Design review of an antibody Fv against a Thermoprotei DUF2118 domain-containing protein

The most distinctive residue of this site is a tyrosine on one of the target's strands, which both antibody chains reach. Around it lie another tyrosine, several aliphatic side chains and a scattering of arginines. The target is a DUF2118 domain-containing protein from Thermoprotei, possibly just one domain of it. All structures and effects described here come from computation and are unverified by experiment.

Target sequence: MERELRKGFPYIAVSSRCVEDPDRYGKRYCVEDPGENPVVTAGCSSNCSDCYVEVPYEEAEQLIMGSGVIKCGFIIMWEGSDQCLLVREGVAAHNIEIEGYRVYGIVSEGESVTKGDRIAYIVTGKGEVRTVRSSFAGVVAYAAQKPESKPEKLLLIIIGGENVRRARILGTR

Starting Fv: VH: QVQLQESGPGLVAPSQSLSITCTVSGFSLTDYYVNWVRQPPGKGLEWLGMISDGGSAYYNSALKSRLSISKDNSKSQVFLKMNSLHTDDTARYYCARDEKGLLDYWGQGTTLTVSS VL: DIVLTQSPASLSASVGETVTITCRASGNINGLVAWYQQKQGKSPQLLVYYNDFLADGVPSRFSGSGSGTQYSLKINSLQPEDFGSYYCQHLSNKSSTFGGGTKLEIK

This is the structural model for those sequences.
């Protein structure tokens, strides 16, 4: 947790089972998750039972977000780091959608939050600044800003800390 | 009228500990975060840490092992403690009110000199 | 941790000139930037918040801009009272950081 998991902008890979045409996308990662110690390896050999594929970050939202649960397993990775977060399909998730004239998210993927923490500021159309606080404790597993939308939007997905797994990516990215 | 005022020992020997008190008025510590910032002579501002309205403290990662921030809401006081002082800790120490992430009111600062 | 690299470290300019101070972040900070002015012997004062909003009482000759990792403070038509030091700050949930500062001196 104390390691700096957000050094660069994030990348996401999702289970290839969730992607209609995985050959259109980029790099692959083999995930072996026997429970306590997940292993993530760059590339998927023919023996890989759980292959993940890197997709455009904003496209992953519709693949992973279910009604109160994660519907597709995924990995969050960072440029310049071999550290990653692994989130399994089926774990409970708290989805927070924040809207405003301007939205300023102040938490990032990998960051822990507690109930009552400031997680965003909203500027209203009248120029008032409002604080958004978390109603949940956990780890931010996914953050997507949509500054082009009107109103501006920010999606945060918060997962209980026990459901966010940390691993190193073995091999060459 | 919002005011913050720092008070501290002025001069401390190396390896000793620092304790500075920020006394606030014109607002409640249950409604605002308070930040600690220092400035060595002739140098820039360095963020040290903050304490939330709920009492959670957060620290500059480089200094975390030596810092402790706490508060007493009923006395309108925020406390900064720093252990194992070095001469490099010589600076002006400020407390500042955190209004939605923004440091809108600052104390005048108190000078700490660390010297044998 | 986000590191802010502020440039230039010092700058000489004449009254009436326009200057730009930059603040580069080590990662995307999404407009969570504030700018402070510190006059000699005084505490810092907030000038600009959330990238491009002016604090109350700040003259319109000051402006903030930027996105992603690159942010700027522009001062049009410098006045004598504008000389001093300027700092950018990044805001986050559990931490904050300042740029190294820019000292603006009269030429």
């Amino acid at each position: 947790m104390e390691r700096e998991l957000r050094k660069g902008f994030p990348y996401i890979a999702v289970s290839s089972r969730c992607v209609e045409d995985p050959d259109r996308y980029g790099k692959r990662y083999c995930v072996e998750d026997p429970g306590e110690n997940p292993v993530v390896t760059a590339g998927c050999s023919s023996n890989c039972s759980d292959c993940y594929v890197e997709v455009p970050y904003e496209e992953a939202e519709q693949l992973i977000m279910g009604s109160g649960v994660i519907k597709c397993g995924f990995i969050i990775m960072w440029e310049g780091s071999d550290q990653c977060l692994l989130v399994r399909e089926g774990v409970a998730a708290h989805n927070i959608e924040i809207e405003g004239y301007r939205v300023y998210g102040i938490v990032s993927e990998g960051e822990s939050v507690t109930k009552g923490d400031r997680i965003a500021y909203i500027v209203t159309g009248k120029g008032e600044v409002r604080t958004v606080r978390s109603s949940f404790a956990g780890v931010v597993a996914y953050a997507a800003q949509k500054p082009e939308s009107k109103p501006e939007k920010l999606l945060l997905i918060i997962i209980g800390g026990e459901n966010v797994r940390r691993a190193r990516i073995l091999g060459t990215r | 009228q919002v005011q913050l005022q720092e008070s501290g020992p002025g001069l401390v020997a190396p390896s000793q500990s620092l304790s500075i008190t920020c006394t606030v008025s014109g607002f409640s510590l249950t409604d605002y975060y308070v930040n600690w910032v220092r400035q060595p002579p002739g140098k820039g501002l360095e963020w040290l840490g903050m304490i939330s309205d709920g009492g959670s403290a957060y620290y500059n990662s480089a200094l975390k092992s030596r810092l402790s921030i706490s508060k007493d809401n009923s006395k309108s006081q925020v406390f900064l403690k720093m252990n194992s002082l070095h001469t490099d800790d010589t600076a002006r120490y400020y407390c500042a009110r955190d209004e939605k992430g923004l440091l809108d009111y600052w104390g005048q600062g108190t000078t700490l000199t660390v010297s044998s | 941790d986000i590191v802010l690299t502020q440039s230039p470290a010092s700058l000489s300019a004449s009254v009436g000139e326009t200057v730009t101070i930059t603040c580069r972040a080590s990662g995307n900070i999404n407009g969570l930037v504030a700018w402070y002015q510190q006059k000699q012997g005084k505490s810092p004062q907030l000038l600009v918040y959330y990238n491009d909003f002016l604090a109350d009482g700040v003259p319109s000759r000051f402006s903030g801009s930027g996105s992603g990792t690159q942010y700027s403070l522009k001062i049009n038509s410098l006045q004598p009272e504008d000389f001093g030091s300027y700092y950018c700050q990044h805001l986050s949930n559990k931490s904050s950081t300042f740029g190294g500062g820019t000292k603006l001196e009269i030429k």

Numbering is sequential along each chain rather than by an antibody scheme. At the start, the target's central tyrosine, Y121, meets heavy-chain K100 and G101 and light-chain Y50. Each step changes the template, meaning the best design so far, and is compared with it.

Step 1. Incorporating light-chain L32V is predicted to boost affinity. This CDR-L1 position rests against target Y104 and I106, and valine keeps both contacts. Since the partners are the same, the contacts do not explain the gain, though a shorter, branched side chain may sit more comfortably against them. V32 enters the template.

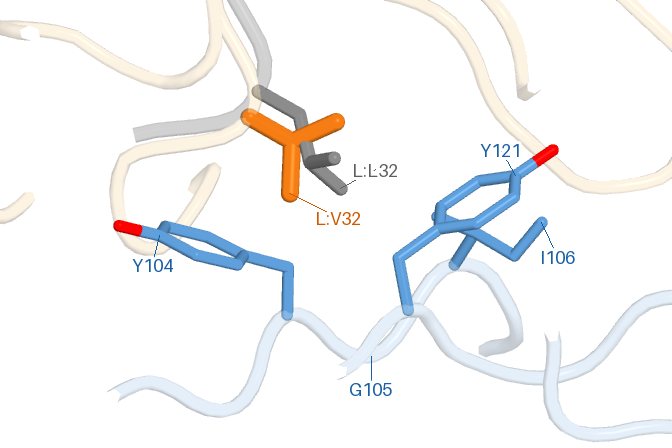
Light-chain L32V beside target Y104, I106 and Y121, with the old side chain in gray, the new one in orange and target residues in blue. Dashes in these pictures mark polar contacts in a single prediction; the text counts only contacts that most of the models share.

Step 2. The light-chain V32F variant is expected to be a weaker binder than the template. Phenylalanine still touches target I106, but exchanges Y104 for Y121. Valine fares best here, ahead of both leucine and phenylalanine, which suggests limited room beside Y104. V32 stays.

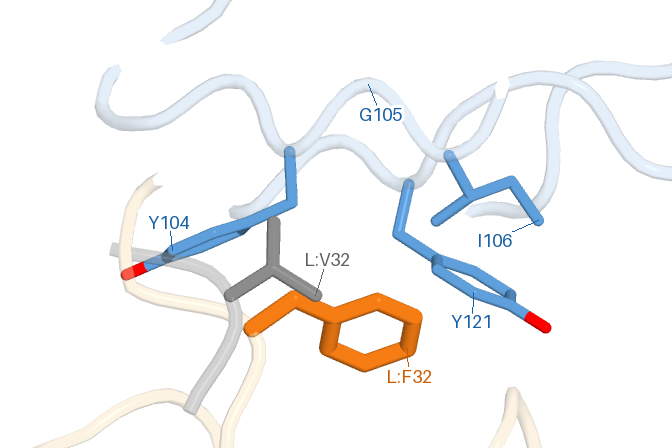
Light-chain V32F with target Y104, I106 and Y121.

Step 3. Binding-wise, the heavy-chain K100Y variant is essentially unchanged in the model. The lysine in CDR-H3 lies against target Y121 and V129 without forming a salt bridge, and tyrosine covers the same residues. The positive charge thus seems dispensable, and an aromatic ring alone offers no evident advantage. The template keeps K100.

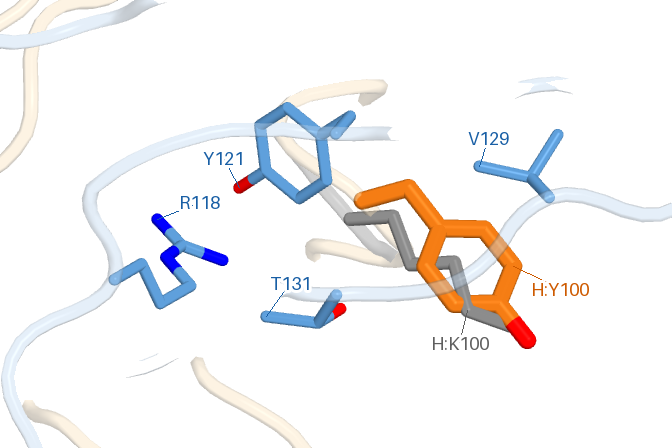
Heavy-chain K100Y with target Y121, V129 and T131.

Step 4. Incorporating light-chain N93L is not expected to alter affinity. In the template, this CDR-L3 asparagine forms a backbone-to-backbone hydrogen bond with target I106 and leans on V107. Leucine preserves both and also reaches target E111, V113 and D117. The extra contact brings no net benefit, perhaps because it places a nonpolar group against carboxylates. N93 is retained.

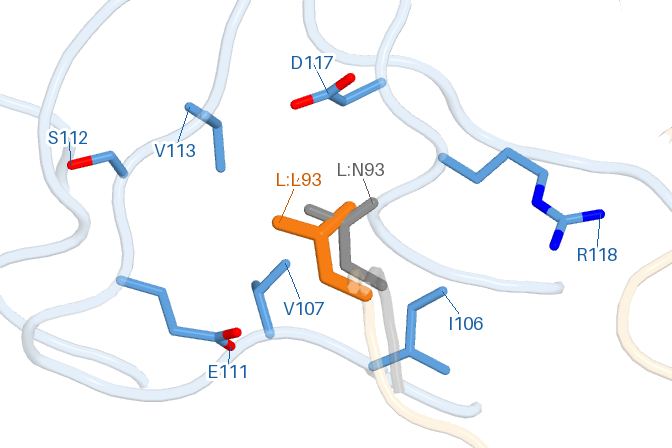
Light-chain N93L among target I106, V107, E111, V113 and D117.

Step 5. The light-chain N93D variant is predicted to be a much weaker binder than the template. Aspartate loses the backbone bond to target I106 and the contact with V107. It instead forms a salt bridge with target R118 and a hydrogen bond to that residue's backbone, while sitting close to the like charge of D117. Light-chain K94 also gains a salt bridge with target D117. The new ion pairs apparently cannot offset the lost contacts and the repulsion, and the change is dropped.

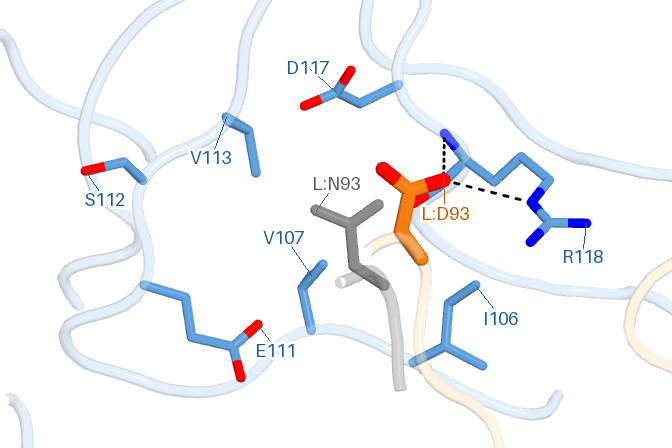
Light-chain N93D with target I106, V107, D117 and R118.

Step 6. Binding-wise, the light-chain D52E variant is computed to be about the same. The CDR-L2 aspartate forms a salt bridge with target R102. Glutamate maintains it and adds a hydrogen bond to target Y104, whose benefit may be cancelled by the cost of ordering a longer side chain. Either acid appears to suit this spot, and D52 remains.

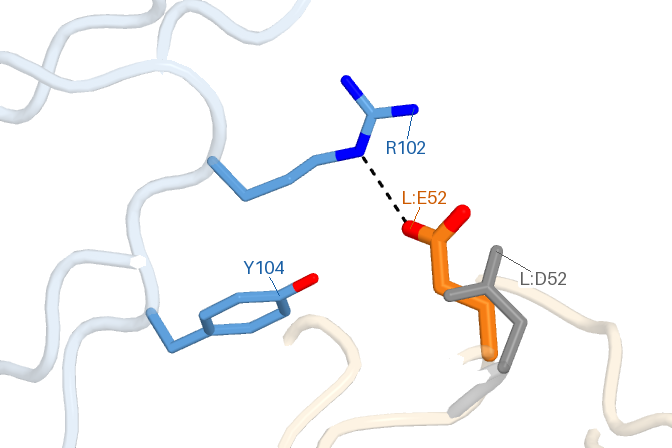
Light-chain D52E with target R102 and Y104.

Step 7. Incorporating light-chain Y50R is predicted to reduce affinity. The CDR-L2 tyrosine spans a patch of target Y104, Y121, V123 and V129. Arginine holds on to the tyrosines but loses the valines, while heavy-chain K100 picks up a backbone hydrogen bond to target Y121. A narrow, charged side chain probably covers this largely nonpolar surface less well than a ring. The template keeps Y50.

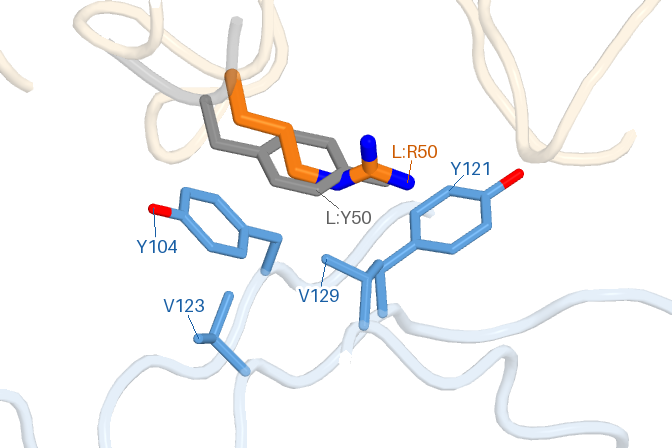
Light-chain Y50R against target Y104, Y121, V123 and V129.

Step 8. The light-chain N93W variant is modelled as a far weaker binder than the template. Tryptophan keeps the backbone bond to target I106, touches I106, V107, E111, S112 and D117, and hydrogen-bonds to E111. Nearby, light-chain L91 comes into contact with target Y121, but light-chain K94 loses its hydrogen bond to the backbone of target S112. The bulky ring may be accommodated only by disturbing CDR-L3, so broader contact need not mean a better fit. N93 stays.

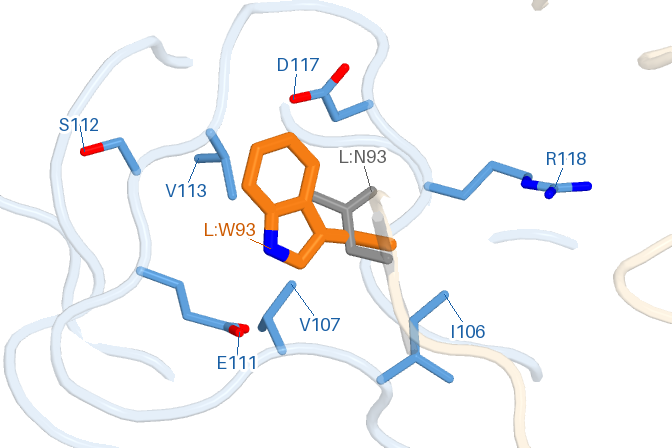
Light-chain N93W among target I106, V107, E111, S112 and D117.

Step 9. Binding-wise, the heavy-chain Y33R variant is severely impaired in the prediction. The CDR-H1 tyrosine lies against target R118, and arginine in its place brings positive charges together. Target R118 gives up its salt bridge with heavy-chain D98 and pairs with heavy-chain D53. Repulsion and this rearrangement are the likely causes of the loss. Y33 is retained.

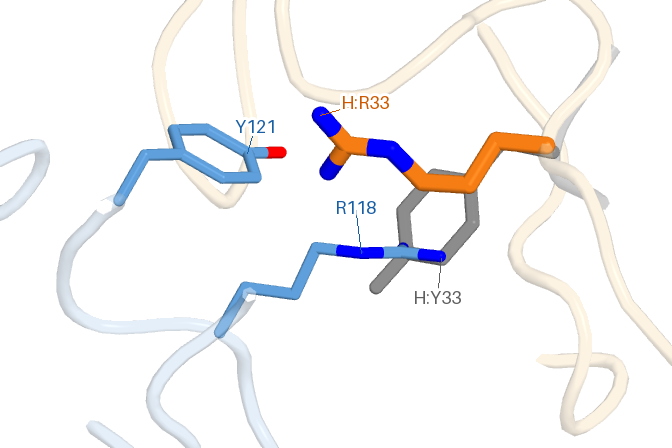
Heavy-chain Y33R with target R118 and Y121.

Step 10. Incorporating light-chain N93E is expected to reduce affinity. Like aspartate, glutamate leaves target V107, forms a salt bridge with R118, hydrogen-bonds to its backbone and comes close to the negative charge of D117. Unlike aspartate, it preserves the backbone bond to target I106, which may be why the penalty is smaller. That bond is not sufficient, however, since the tryptophan variant has it too. The template keeps N93.

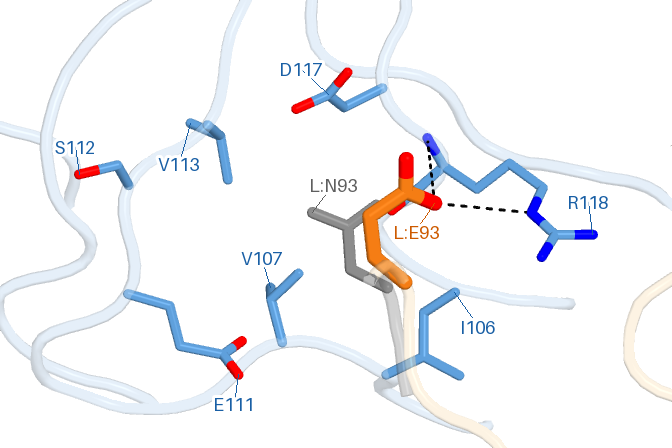
Light-chain N93E with target I106, V107, D117 and R118.

Step 11. The heavy-chain K100H variant is predicted to be a stronger binder than the template. Histidine keeps the lysine's contacts with target Y121 and V129, extends to R130, and forms hydrogen bonds with T131 and the backbone of V129. Light-chain L91 also settles against target Y121. Tyrosine made no difference here, so the gain plausibly comes from a compact ring whose nitrogens can both donate and accept hydrogen bonds. H100 enters the template.

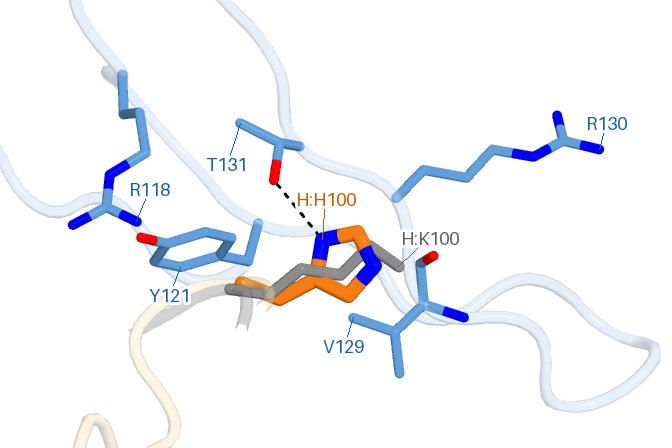
Heavy-chain K100H with target Y121, V129, R130 and T131.

Step 12. Binding-wise, the light-chain V33L variant is predicted to be unchanged. Although it directly follows light-chain V32 in CDR-L1, neither valine nor leucine makes lasting contact with the target here. A conservative exchange away from the binding surface presumably has little to act on. V33 remains.

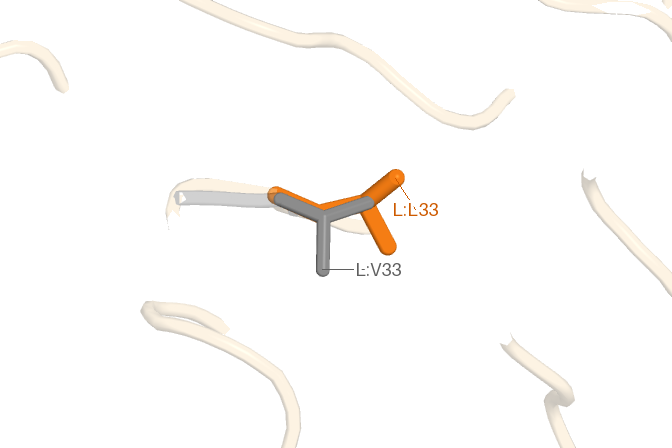
Light-chain V33L, with no target residue near enough to be drawn.

Step 13. Incorporating heavy-chain G101M is predicted to reduce affinity sharply. The CDR-H3 glycine hydrogen-bonds through its backbone to target Y121. Methionine loses that bond and puts a side chain against target I106, R118 and Y121. Heavy-chain H100 also parts from target R130, and light-chain L91 from target Y121. Glycine probably allows a close approach that a long side chain obstructs, and G101 stays.

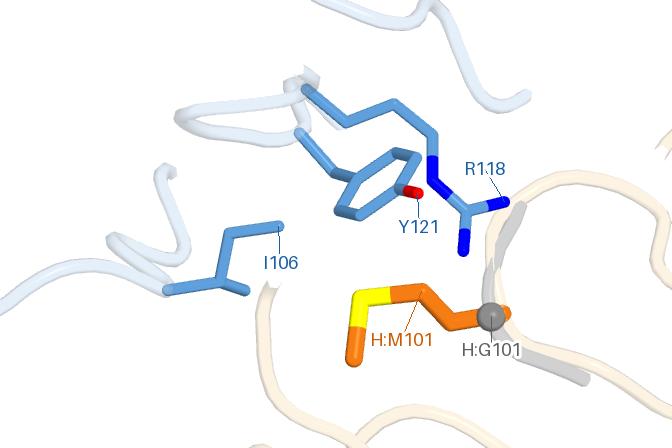
Heavy-chain G101M with target I106, R118 and Y121.

Step 14. The heavy-chain D98M variant is expected to be a weaker binder than the template. The CDR-H3 aspartate forms a salt bridge with target R118, which methionine only grazes. Heavy-chain Y33 gains a hydrogen bond to that arginine, and light-chain Y49 reaches target V129 and the backbone of G127. Meanwhile, heavy-chain H100 loses target R130 and light-chain L91 loses target Y121. The new contacts seem a poor substitute for the charge pair and the packing that goes with it. D98 is retained.

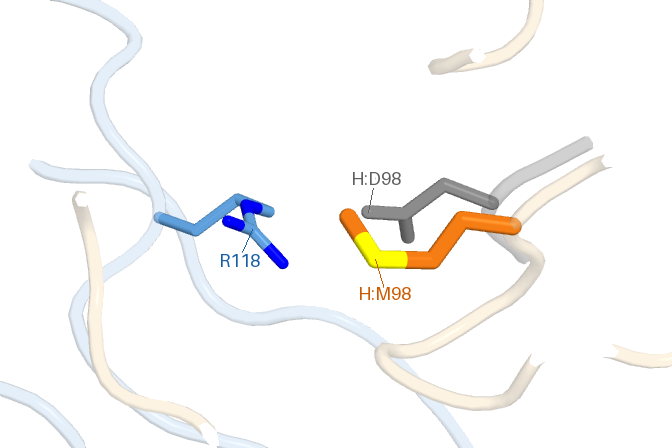
Heavy-chain D98M with target R118.

Step 15. Binding-wise, the light-chain Y50V variant is impaired in the model. Valine touches target Y104 and V123 but no longer reaches Y121 or V129. Light-chain Y49 picks up target V129 and the backbone of G127, and heavy-chain H100 forms a backbone hydrogen bond to target Y121, without making up the difference. Arginine and valine each cover only part of the patch, which suggests that the breadth of the tyrosine ring matters. The template keeps Y50.

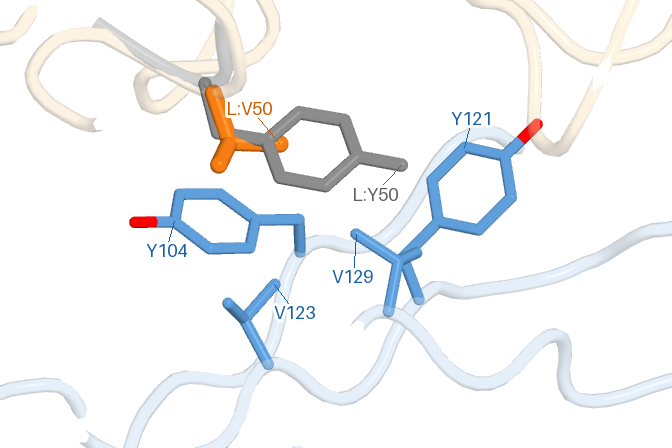
Light-chain Y50V against target Y104, Y121, V123 and V129.

Step 16. Incorporating light-chain L91Q is predicted to boost affinity. In the template, this CDR-L3 leucine rests against target Y121. Glutamine preserves the contact and adds a hydrogen bond to the same residue. A tyrosine offers a polar hydroxyl as well as a ring, and an amide side chain probably serves that combination better than a hydrocarbon does. Q91 enters the template.

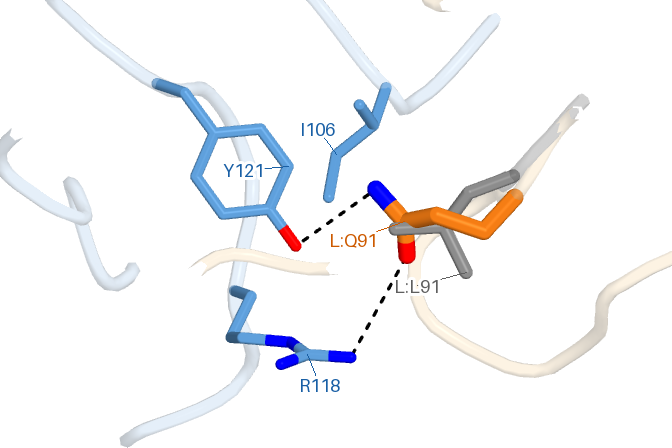
Light-chain L91Q with target I106, R118 and Y121.

The best design overall combines light-chain L32V+L91Q with heavy-chain K100H. It is predicted to bind far better than the starting Fv, and its interface is modelled with confidence.

Final Fv: VH: QVQLQESGPGLVAPSQSLSITCTVSGFSLTDYYVNWVRQPPGKGLEWLGMISDGGSAYYNSALKSRLSISKDNSKSQVFLKMNSLHTDDTARYYCARDEHGLLDYWGQGTTLTVSS VL: DIVLTQSPASLSASVGETVTITCRASGNINGVVAWYQQKQGKSPQLLVYYNDFLADGVPSRFSGSGSGTQYSLKINSLQPEDFGSYYCQHQSNKSSTFGGGTKLEIK

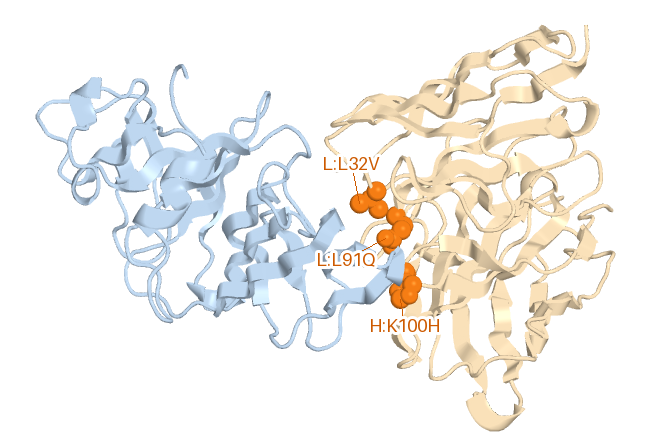
The whole final complex, with the target in pale blue, the binder in pale orange and side chains that differ from the start as orange spheres.

The predictions favor a binder that surrounds target Y121 with both packing and hydrogen bonds. That means a broad aromatic side chain at light-chain 50, spanning target Y104, Y121, V123 and V129, a glutamine at light-chain 91, and a glycine at heavy-chain 101 that lets the backbone approach. Histidine at heavy-chain 100 extends the interface to target R130 and T131, while a small, branched nonpolar residue at light-chain 32 suits target Y104 and I106.

At target R118, the predictions favor an acid at heavy-chain 98 and tyrosine at heavy-chain 33. Target R102 accepts either acid at light-chain 52. Heavy-chain D53 with target R133, and light-chain F53 with target R102 and V123, persist in the final design but are untested. Light-chain 93 does best with a neutral, medium-sized residue that keeps the backbone pairing with target I106 and leaves light-chain K94 bonded to target S112.

The changes to avoid, by these predictions, are bulk at light-chain 32 and 93 or heavy-chain 101, an acid at light-chain 93 near target D117, a positive charge at heavy-chain 33, and removal of the ring at light-chain 50 or the acid at heavy-chain 98.